Substitutions in a minibinder against a DUF4426 protein

The target is a DUF4426 domain-containing protein from Saccharospirillaceae.

Target sequence: MMFISTRNALCTMALLLTCLSSGALAQSGQRQVHGPWEAHYIVLPTTALQPEIAARNGITRSNNMAFINISILDGRETPAMPHPATLSGQSLNLVGQPISLEFRTITEGQAIYHIAVFRFSHRETLRFQLNFQPEGDSRSYALRFSQAVYREDRP

Starting binder sequence: MRREYKDLTVRGASGREYTASAVAYYDEEAGRWLLAVQAPSREGSLLALALVLDEDPDDDPRDAVRTAVINFEAGRPFVTIN

Predicted complex (target, then binder):
Amino acid sequence: MMFISTRNALCTMALLLTCLSSGALAQSGQRQVHGPWEAHYIVLPTTALQPEIAARNGITRSNNMAFINISILDGRETPAMPHPATLSGQSLNLVGQPISLEFRTITEGQAIYHIAVFRFSHRETLRFQLNFQPEGDSRSYALRFSQAVYREDRP
Amino acid sequence: MRREYKDLTVRGASGREYTASAVAYYDEEAGRWLLAVQAPSREGSLLALALVLDEDPDDDPRDAVRTAVINFEAGRPFVTIN
């Protein structure tokens, strides 16, 4: 009786440890899971946008300006599908000063993008402290990450 | 490290052809490649992201770009690619 319980507990702990390791790797990229929601994000210099795309989205291309693009997907569906949300928050510069981000929502076909534009310095690792509230959910979820941004006119 | 790709013709799941550009960034801290894909179109424009973990896209990014376009068409603009 006791031997079987002890072996089962060890197998359970090993499986849990494996799951935690896999989960941590899955959260290191451009994607985070918060409850039923998938938050996908990328930060790029505005000069990475083609001039036509920047102009159509009201983004001025500049060597010292970057943008963030966020999509919220409903993971309760298979496959997960875009879901309307409200985005808010700030970035922290090198000295830890917060800069509020003003998000605009853009739809392209079925895709829903939340975009904000902000200043950056070459090779700067920006820290983001954001919140998203999916439509129909009374909760607001924290989205925090860091990403380095590179000026395209510099090595 | 950073690489640019231009004039990439790929076909989406819809059968529509896109002339895309892409920029690949290697994030040394994370040990992964980040790929940003763009394609202007008559009805609008797309911006899609594809990650290529542990594989260098140096020779031919078209499979990753096509995957990004397919996911954009489905409303899923970001994917991890192995």

Every structure here is predicted, and every binding outcome is computed from those structures rather than measured.

1. Q: How would you characterise the impact of arginine in place of the binder's Leu49 on the bound state? A: The modelled bound state is destabilised. In the starting design this leucine, on the fifth strand, makes no consistent contact with the target, and arginine only grazes target Ile42 and Tyr113. A charge beside these largely nonpolar side chains is probably unwelcome. The starting design remains the reference, the best design so far, on which each mutant is built and against which it is judged.

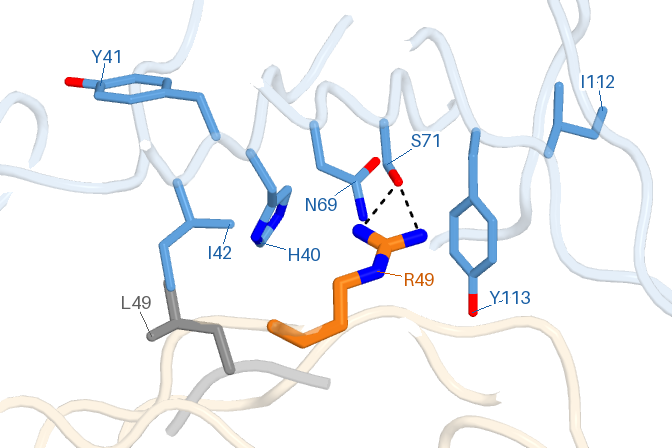
Arginine (orange) in place of binder Leu49 (gray), with target residues including Ile42, Asn69 and Tyr113 in blue. These views use one predicted model apiece and draw its polar contacts as dashes; the text counts only contacts that most of the models share.

2. Q: Does isoleucine in place of the binder's Pro61 cost us anything in binding to the target? A: No, it is predicted to gain binding. Neither residue keeps in touch with the target, and binder Leu34 even loses its packing against target Ile42, so the contacts do not explain the gain. Position 61 lies in the binder's helix, where an effect on the fold is possible. This mutant becomes the reference.

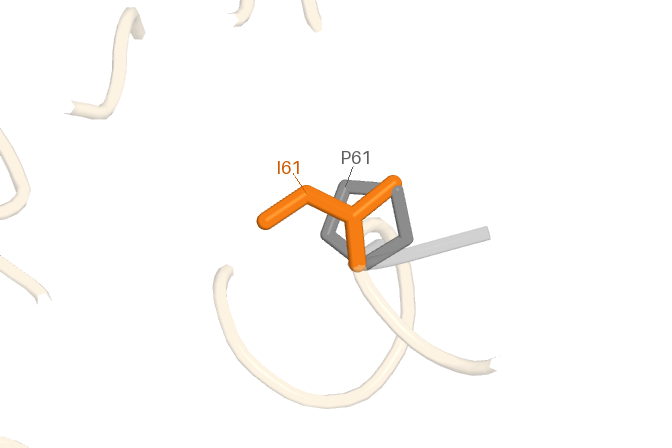
Isoleucine in place of binder Pro61, with no target residue near enough to draw.

3. Q: Is it true that methionine in place of the binder's Leu49, with leucine in place of Phe78, would leave binding unaffected? A: No, predicted binding would rise. In the current reference, Leu49 rests against target Phe67 and Asn69; methionine keeps Phe67 and exchanges Asn69 for Ile42. At loop position 78, leucine keeps target His40, Asn69 and Ser71 but exchanges Ile42 for Ile70, while binder Val79 also reaches His40. The new side chains may share this surface more comfortably, though neither can be credited alone. Both are carried forward.

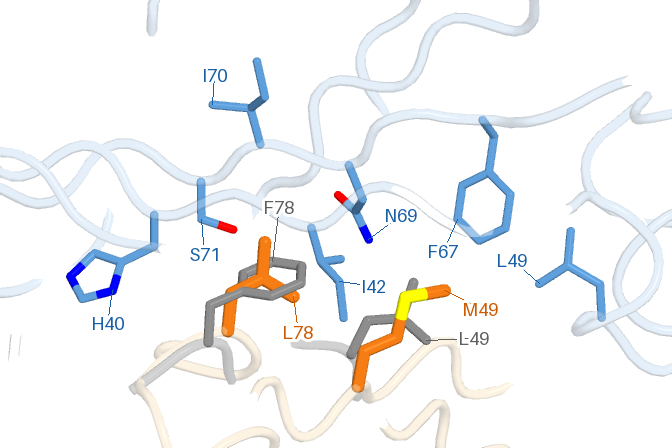
Methionine in place of binder Leu49 and leucine in place of Phe78, with target His40, Ile42, Phe67 and Ile70.

4. Q: Does leucine in place of Phe72 reduce the binder's affinity for the target? A: Yes, predicted affinity falls sharply. From the helix, the phenylalanine lies against target Glu108 and Ala111, whereas leucine merely brushes target Tyr113. The binder shifts, and its residues 27 to 29 lose hydrogen bonds to the target, although new ones form elsewhere with target Arg56. The ring probably helps set the binder's orientation. Phe72 stays.

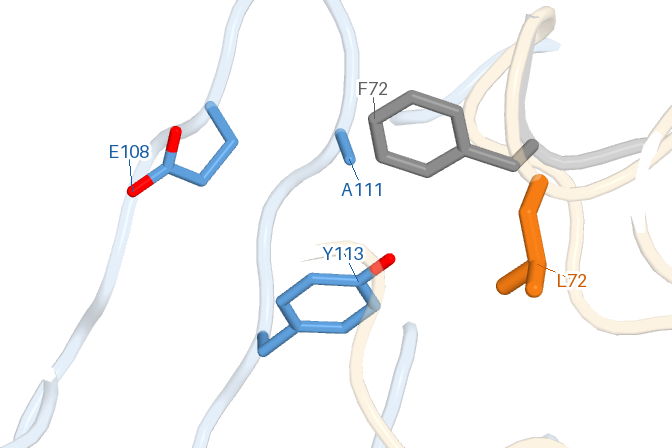
Leucine in place of binder Phe72, with target Glu108, Ala111 and Tyr113.

5. Q: What is the impact of tryptophan in place of the binder's Leu51 on the bound state? A: The bound state is predicted to be less stable. Leucine, on the fifth strand, meets target Gln30, while tryptophan finds no lasting partner. Binder Phe72 also loses target Ala111, and binder Arg76 loses target Leu73, suggesting that the bulky ring disturbs the surrounding fit. The reference keeps Leu51.

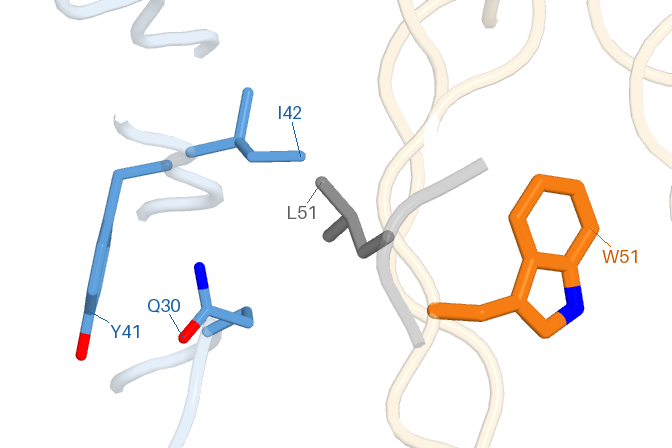
Tryptophan in place of binder Leu51, with target Gln30, Tyr41 and Ile42.

6. Q: Does phenylalanine in place of the binder's Ala48 cost us any binding? A: No, it gains binding in the model. Alanine, also on the fifth strand, scarcely reaches target Tyr113. Phenylalanine settles against target Ile42, Leu49 and Phe67, and its backbone hydrogen-bonds to Tyr113. The ring appears to cover a hydrophobic patch that a methyl group cannot reach. Binder Ser45 also gains a backbone hydrogen bond to target Asn57. This mutant is the new reference.

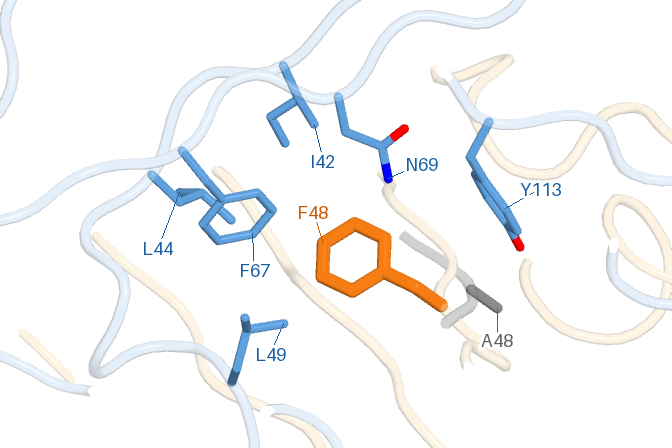
Phenylalanine in place of binder Ala48, with target Ile42, Leu49, Phe67 and Tyr113.

7. Q: Is it true that glutamate in place of the binder's Leu46, with tryptophan in place of Gly75, would leave binding unaffected? A: No, predicted binding would drop steeply. Both positions lie in loops: Leu46 nestles against target Ile106, Tyr113 and Ile115, and Gly75 skims target Leu73, Pro82, Gln110 and Ala111. The mutant cannot be placed reliably on the target. A charge on a hydrophobic patch, crowding where glycine sat, or both could be responsible. Neither substitution is kept.

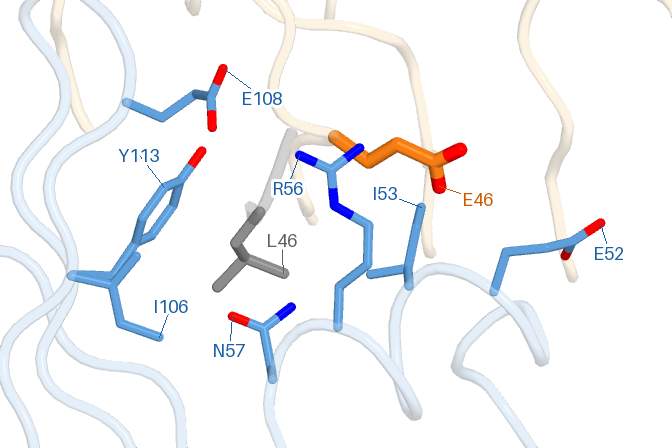
Glutamate in place of binder Leu46, overlaid on the reference pose, with target Ile106, Glu108 and Tyr113.

8. Q: Does tyrosine in place of Phe48, with leucine in place of Gly75, reduce the binder's affinity? A: Yes, expected affinity decreases greatly. No trustworthy bound arrangement emerges, so the new contacts are unknown. Tyrosine would bring a hydroxyl to the nonpolar target Ile42, Leu49 and Phe67, and leucine could crowd or strain the loop. Both this mutant and the previous one replace Gly75, which casts suspicion on that change without isolating it. The reference stands.

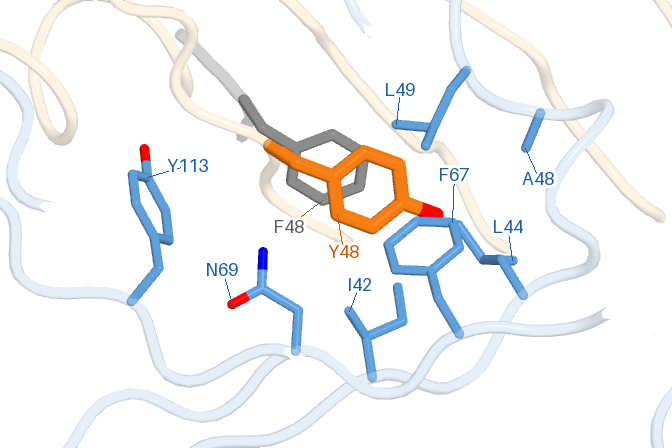
Tyrosine in place of binder Phe48, overlaid on the reference pose, with target Ile42, Leu49 and Phe67.

9. Q: How would you characterise the impact of glutamine in place of the binder's Glu73 on the bound state? A: The computed bound state is strongly destabilised. The backbone of this helix residue hydrogen-bonds to target Gln110, but with glutamine only a glancing contact remains. Hydrogen bonds from binder Ser41 to target Glu108 and from the binder's Ser45 backbone to target Asn57 also disappear. These contacts do not show why the charge should matter so much, and its effect may be indirect. Glu73 stays.

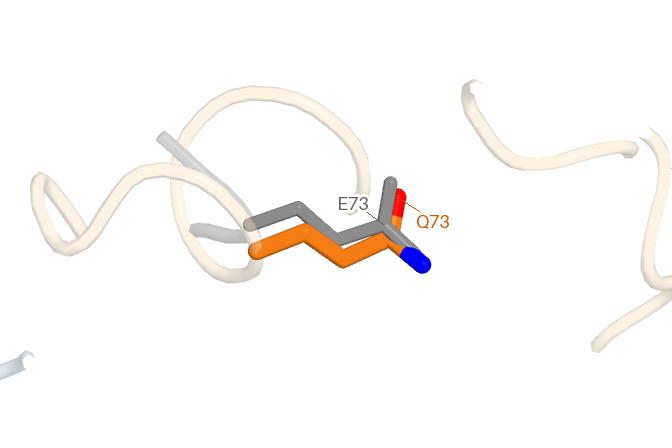
Glutamine in place of binder Glu73, with no target residue close enough to show.

10. Q: Does glutamate in place of the binder's Arg76 cost us anything in binding? A: Yes, much of the predicted binding is lost. The loop arginine lies along target Leu73 and Pro79 and hydrogen-bonds to the backbone of target Ala80. Glutamate retains only Leu73 of these and brings its negative charge close to target Glu38. Repulsion and the missing hydrogen bond plausibly both contribute. The reference keeps Arg76.

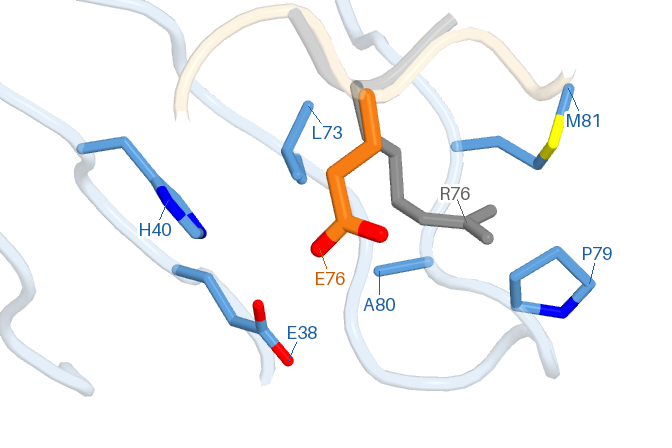
Glutamate in place of binder Arg76, with target Glu38, Leu73, Pro79 and Ala80.

11. Q: Is it true that alanine in place of the binder's Leu34 would leave binding unaffected? A: No, binding would be expected to drop. From the fourth strand, leucine leans on target Leu44, which alanine seems too short to reach. Binder Phe48 picks up a contact with Leu44, apparently without making good the loss. Leu34 is retained.

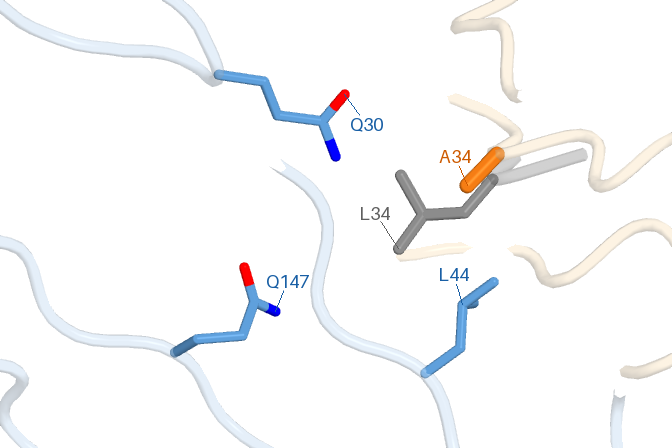
Alanine in place of binder Leu34, with target Gln30, Leu44 and Gln147.

12. Q: Does alanine in place of Ser45 reduce the binder's affinity for the target? A: Yes, modelled affinity seems to decrease. With either residue, the loop's backbone hydrogen-bonds to target Asn57 and Glu108. Only serine has a hydroxyl to make a further bond to Asn57, so losing that bond is the likely cause. Ser45 stays.

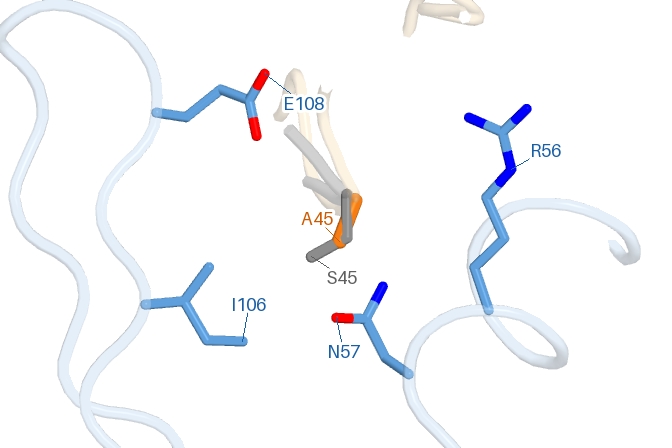
Alanine in place of binder Ser45, with target Arg56, Asn57 and Glu108.

13. Q: How do isoleucine in place of the binder's Arg2 and phenylalanine in place of Leu34 affect the bound state? A: The predicted bound state is greatly destabilised. On the first strand, isoleucine keeps contact with target Glu152 and removes a positive charge near target Arg61. Phenylalanine meets target Gln30 instead of Leu44. The binder moves, and its Tyr25 comes away from target Pro45 and Ala48. The ring may be too bulky here, but the two effects cannot be separated. Neither substitution is carried forward.

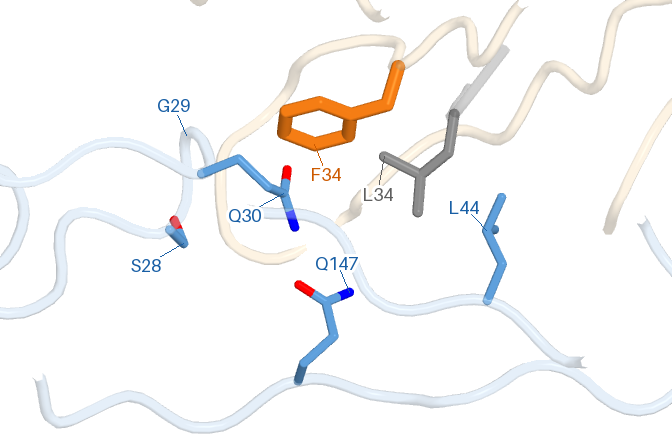
Phenylalanine in place of binder Leu34, with target Gln30, Leu44 and Gln147.

14. Q: Does histidine in place of the binder's Ala74 cost us any binding? A: There is no clear cost; predicted binding holds. This helix alanine makes only light contact with target Met81, Pro82 and Gln110, and histidine grazes the latter two. The position seems to sit at the rim of the interface, with room for a larger side chain. The reference is unchanged.

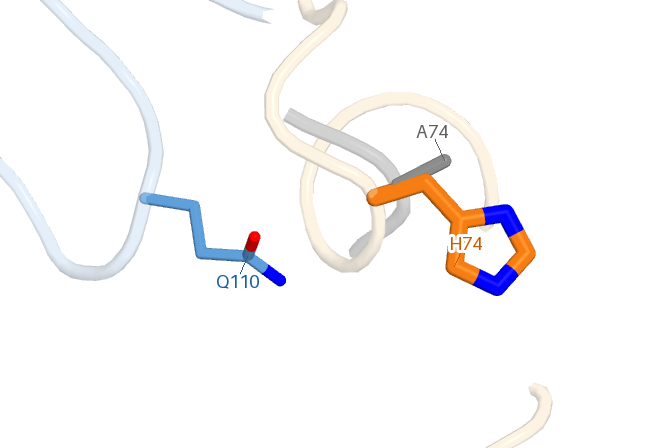
Histidine in place of binder Ala74, with target Gln110.

15. Q: Would alanine in place of the binder's Pro77, with phenylalanine in place of Leu78, leave binding unaffected? A: No, computed binding would drop a long way. Proline touches target Ala111 and Tyr113, while alanine keeps only Tyr113. The restored phenylalanine adds target Tyr41 and Ile42 and a backbone hydrogen bond to target His40, yet binder Ser45 loses its bonds to target Asn57. Extra local contacts need not improve the whole interface. The loop may miss proline's rigidity, or the ring may compete with binder Phe48 and Met49 around target Ile42. Both substitutions are discarded.

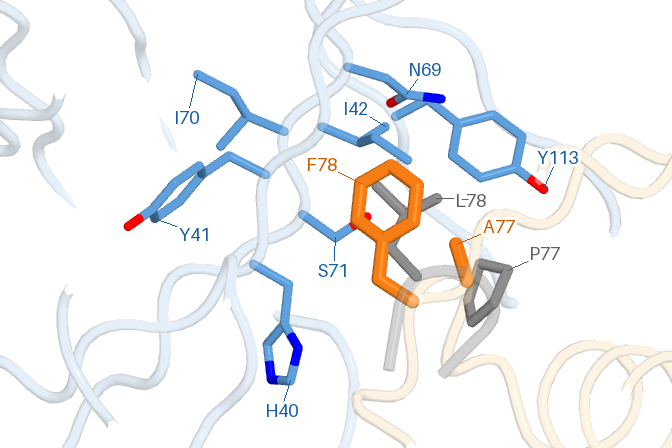
Alanine in place of binder Pro77 and phenylalanine in place of Leu78, with target His40, Tyr41, Ile42 and Tyr113.

16. Q: Does methionine in place of Leu46 reduce the binder's affinity for the target? A: No, predicted affinity seems steady. Methionine preserves leucine's packing with target Ile106, Tyr113 and Ile115 and its backbone hydrogen bond to target Glu108. It also reaches target Ile53 and Asn57, to no evident benefit. Either hydrophobic side chain appears to suit this patch, and the reference keeps Leu46.

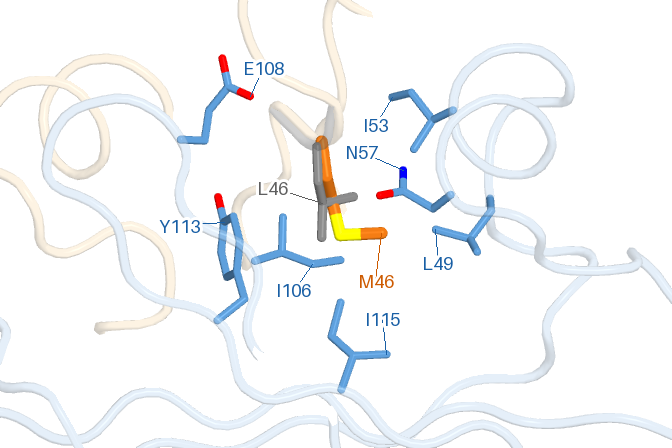
Methionine in place of binder Leu46, with target Ile53, Asn57, Ile106, Tyr113 and Ile115.

17. Q: How would you characterise the impact of threonine in place of the binder's Phe48 on the bound state? A: The modelled bound state is severely destabilised. Packing against target Ile42, Leu49 and Phe67 vanishes, along with the backbone hydrogen bond to target Tyr113, which threonine only brushes. Binder Leu46 loses Tyr113 too. Like alanine, threonine seems too small to cover this hydrophobic patch. Phe48 stays.

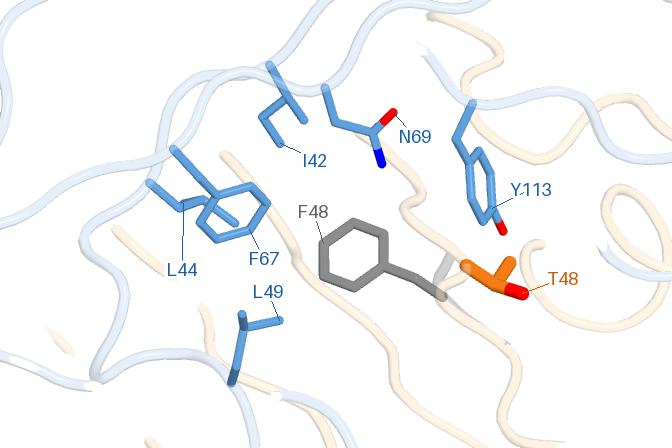
Threonine in place of binder Phe48, with target Ile42, Leu49, Phe67 and Tyr113.

The best design overall is mutant 6, with phenylalanine in place of Ala48, methionine in place of Leu49, isoleucine in place of Pro61 and leucine in place of Phe78. It is predicted to bind far better than the starting design, and its interface is modelled with confidence.

Final binder sequence: MRREYKDLTVRGASGREYTASAVAYYDEEAGRWLLAVQAPSREGSLLFMALVLDEDPDDDIRDAVRTAVINFEAGRPLVTIN

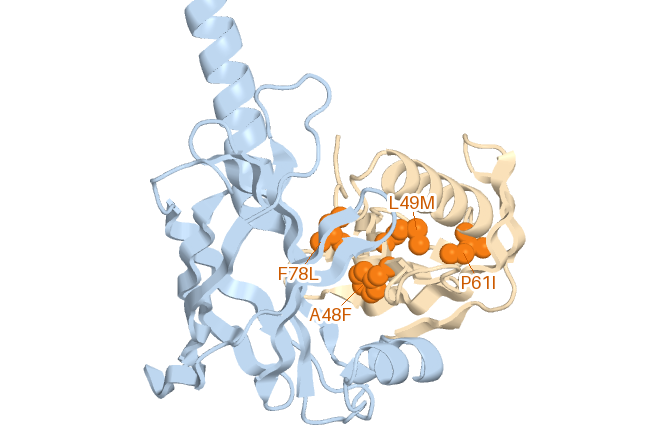
The whole final complex, with the target in pale blue, the binder in pale orange and the side chains that differ from the start as orange spheres.

The predictions favour a binder that covers the target's hydrophobic patches. That means phenylalanine at binder position 48, against target Ile42, Leu49 and Phe67, and leucine or methionine at 46, against target Ile106, Tyr113 and Ile115. They also favour phenylalanine at 72, leucines at 34 and 51, and Met49 with Leu78 as a pair. Isoleucine is preferred to proline at 61, for reasons the contacts do not reveal.

Among the binder's polar residues, the predictions favour Ser45, whose hydroxyl bonds to target Asn57, Arg76, which bonds to the backbone of target Ala80, and glutamate over glutamine at 73. They argue against small side chains at 34 or 48, leucine at 72, tryptophan at 51, arginine at 49 and a negative charge near target Glu38. Keeping binder Arg2, Gly75 and Pro77 is prudent, although each is replaced only alongside another substitution.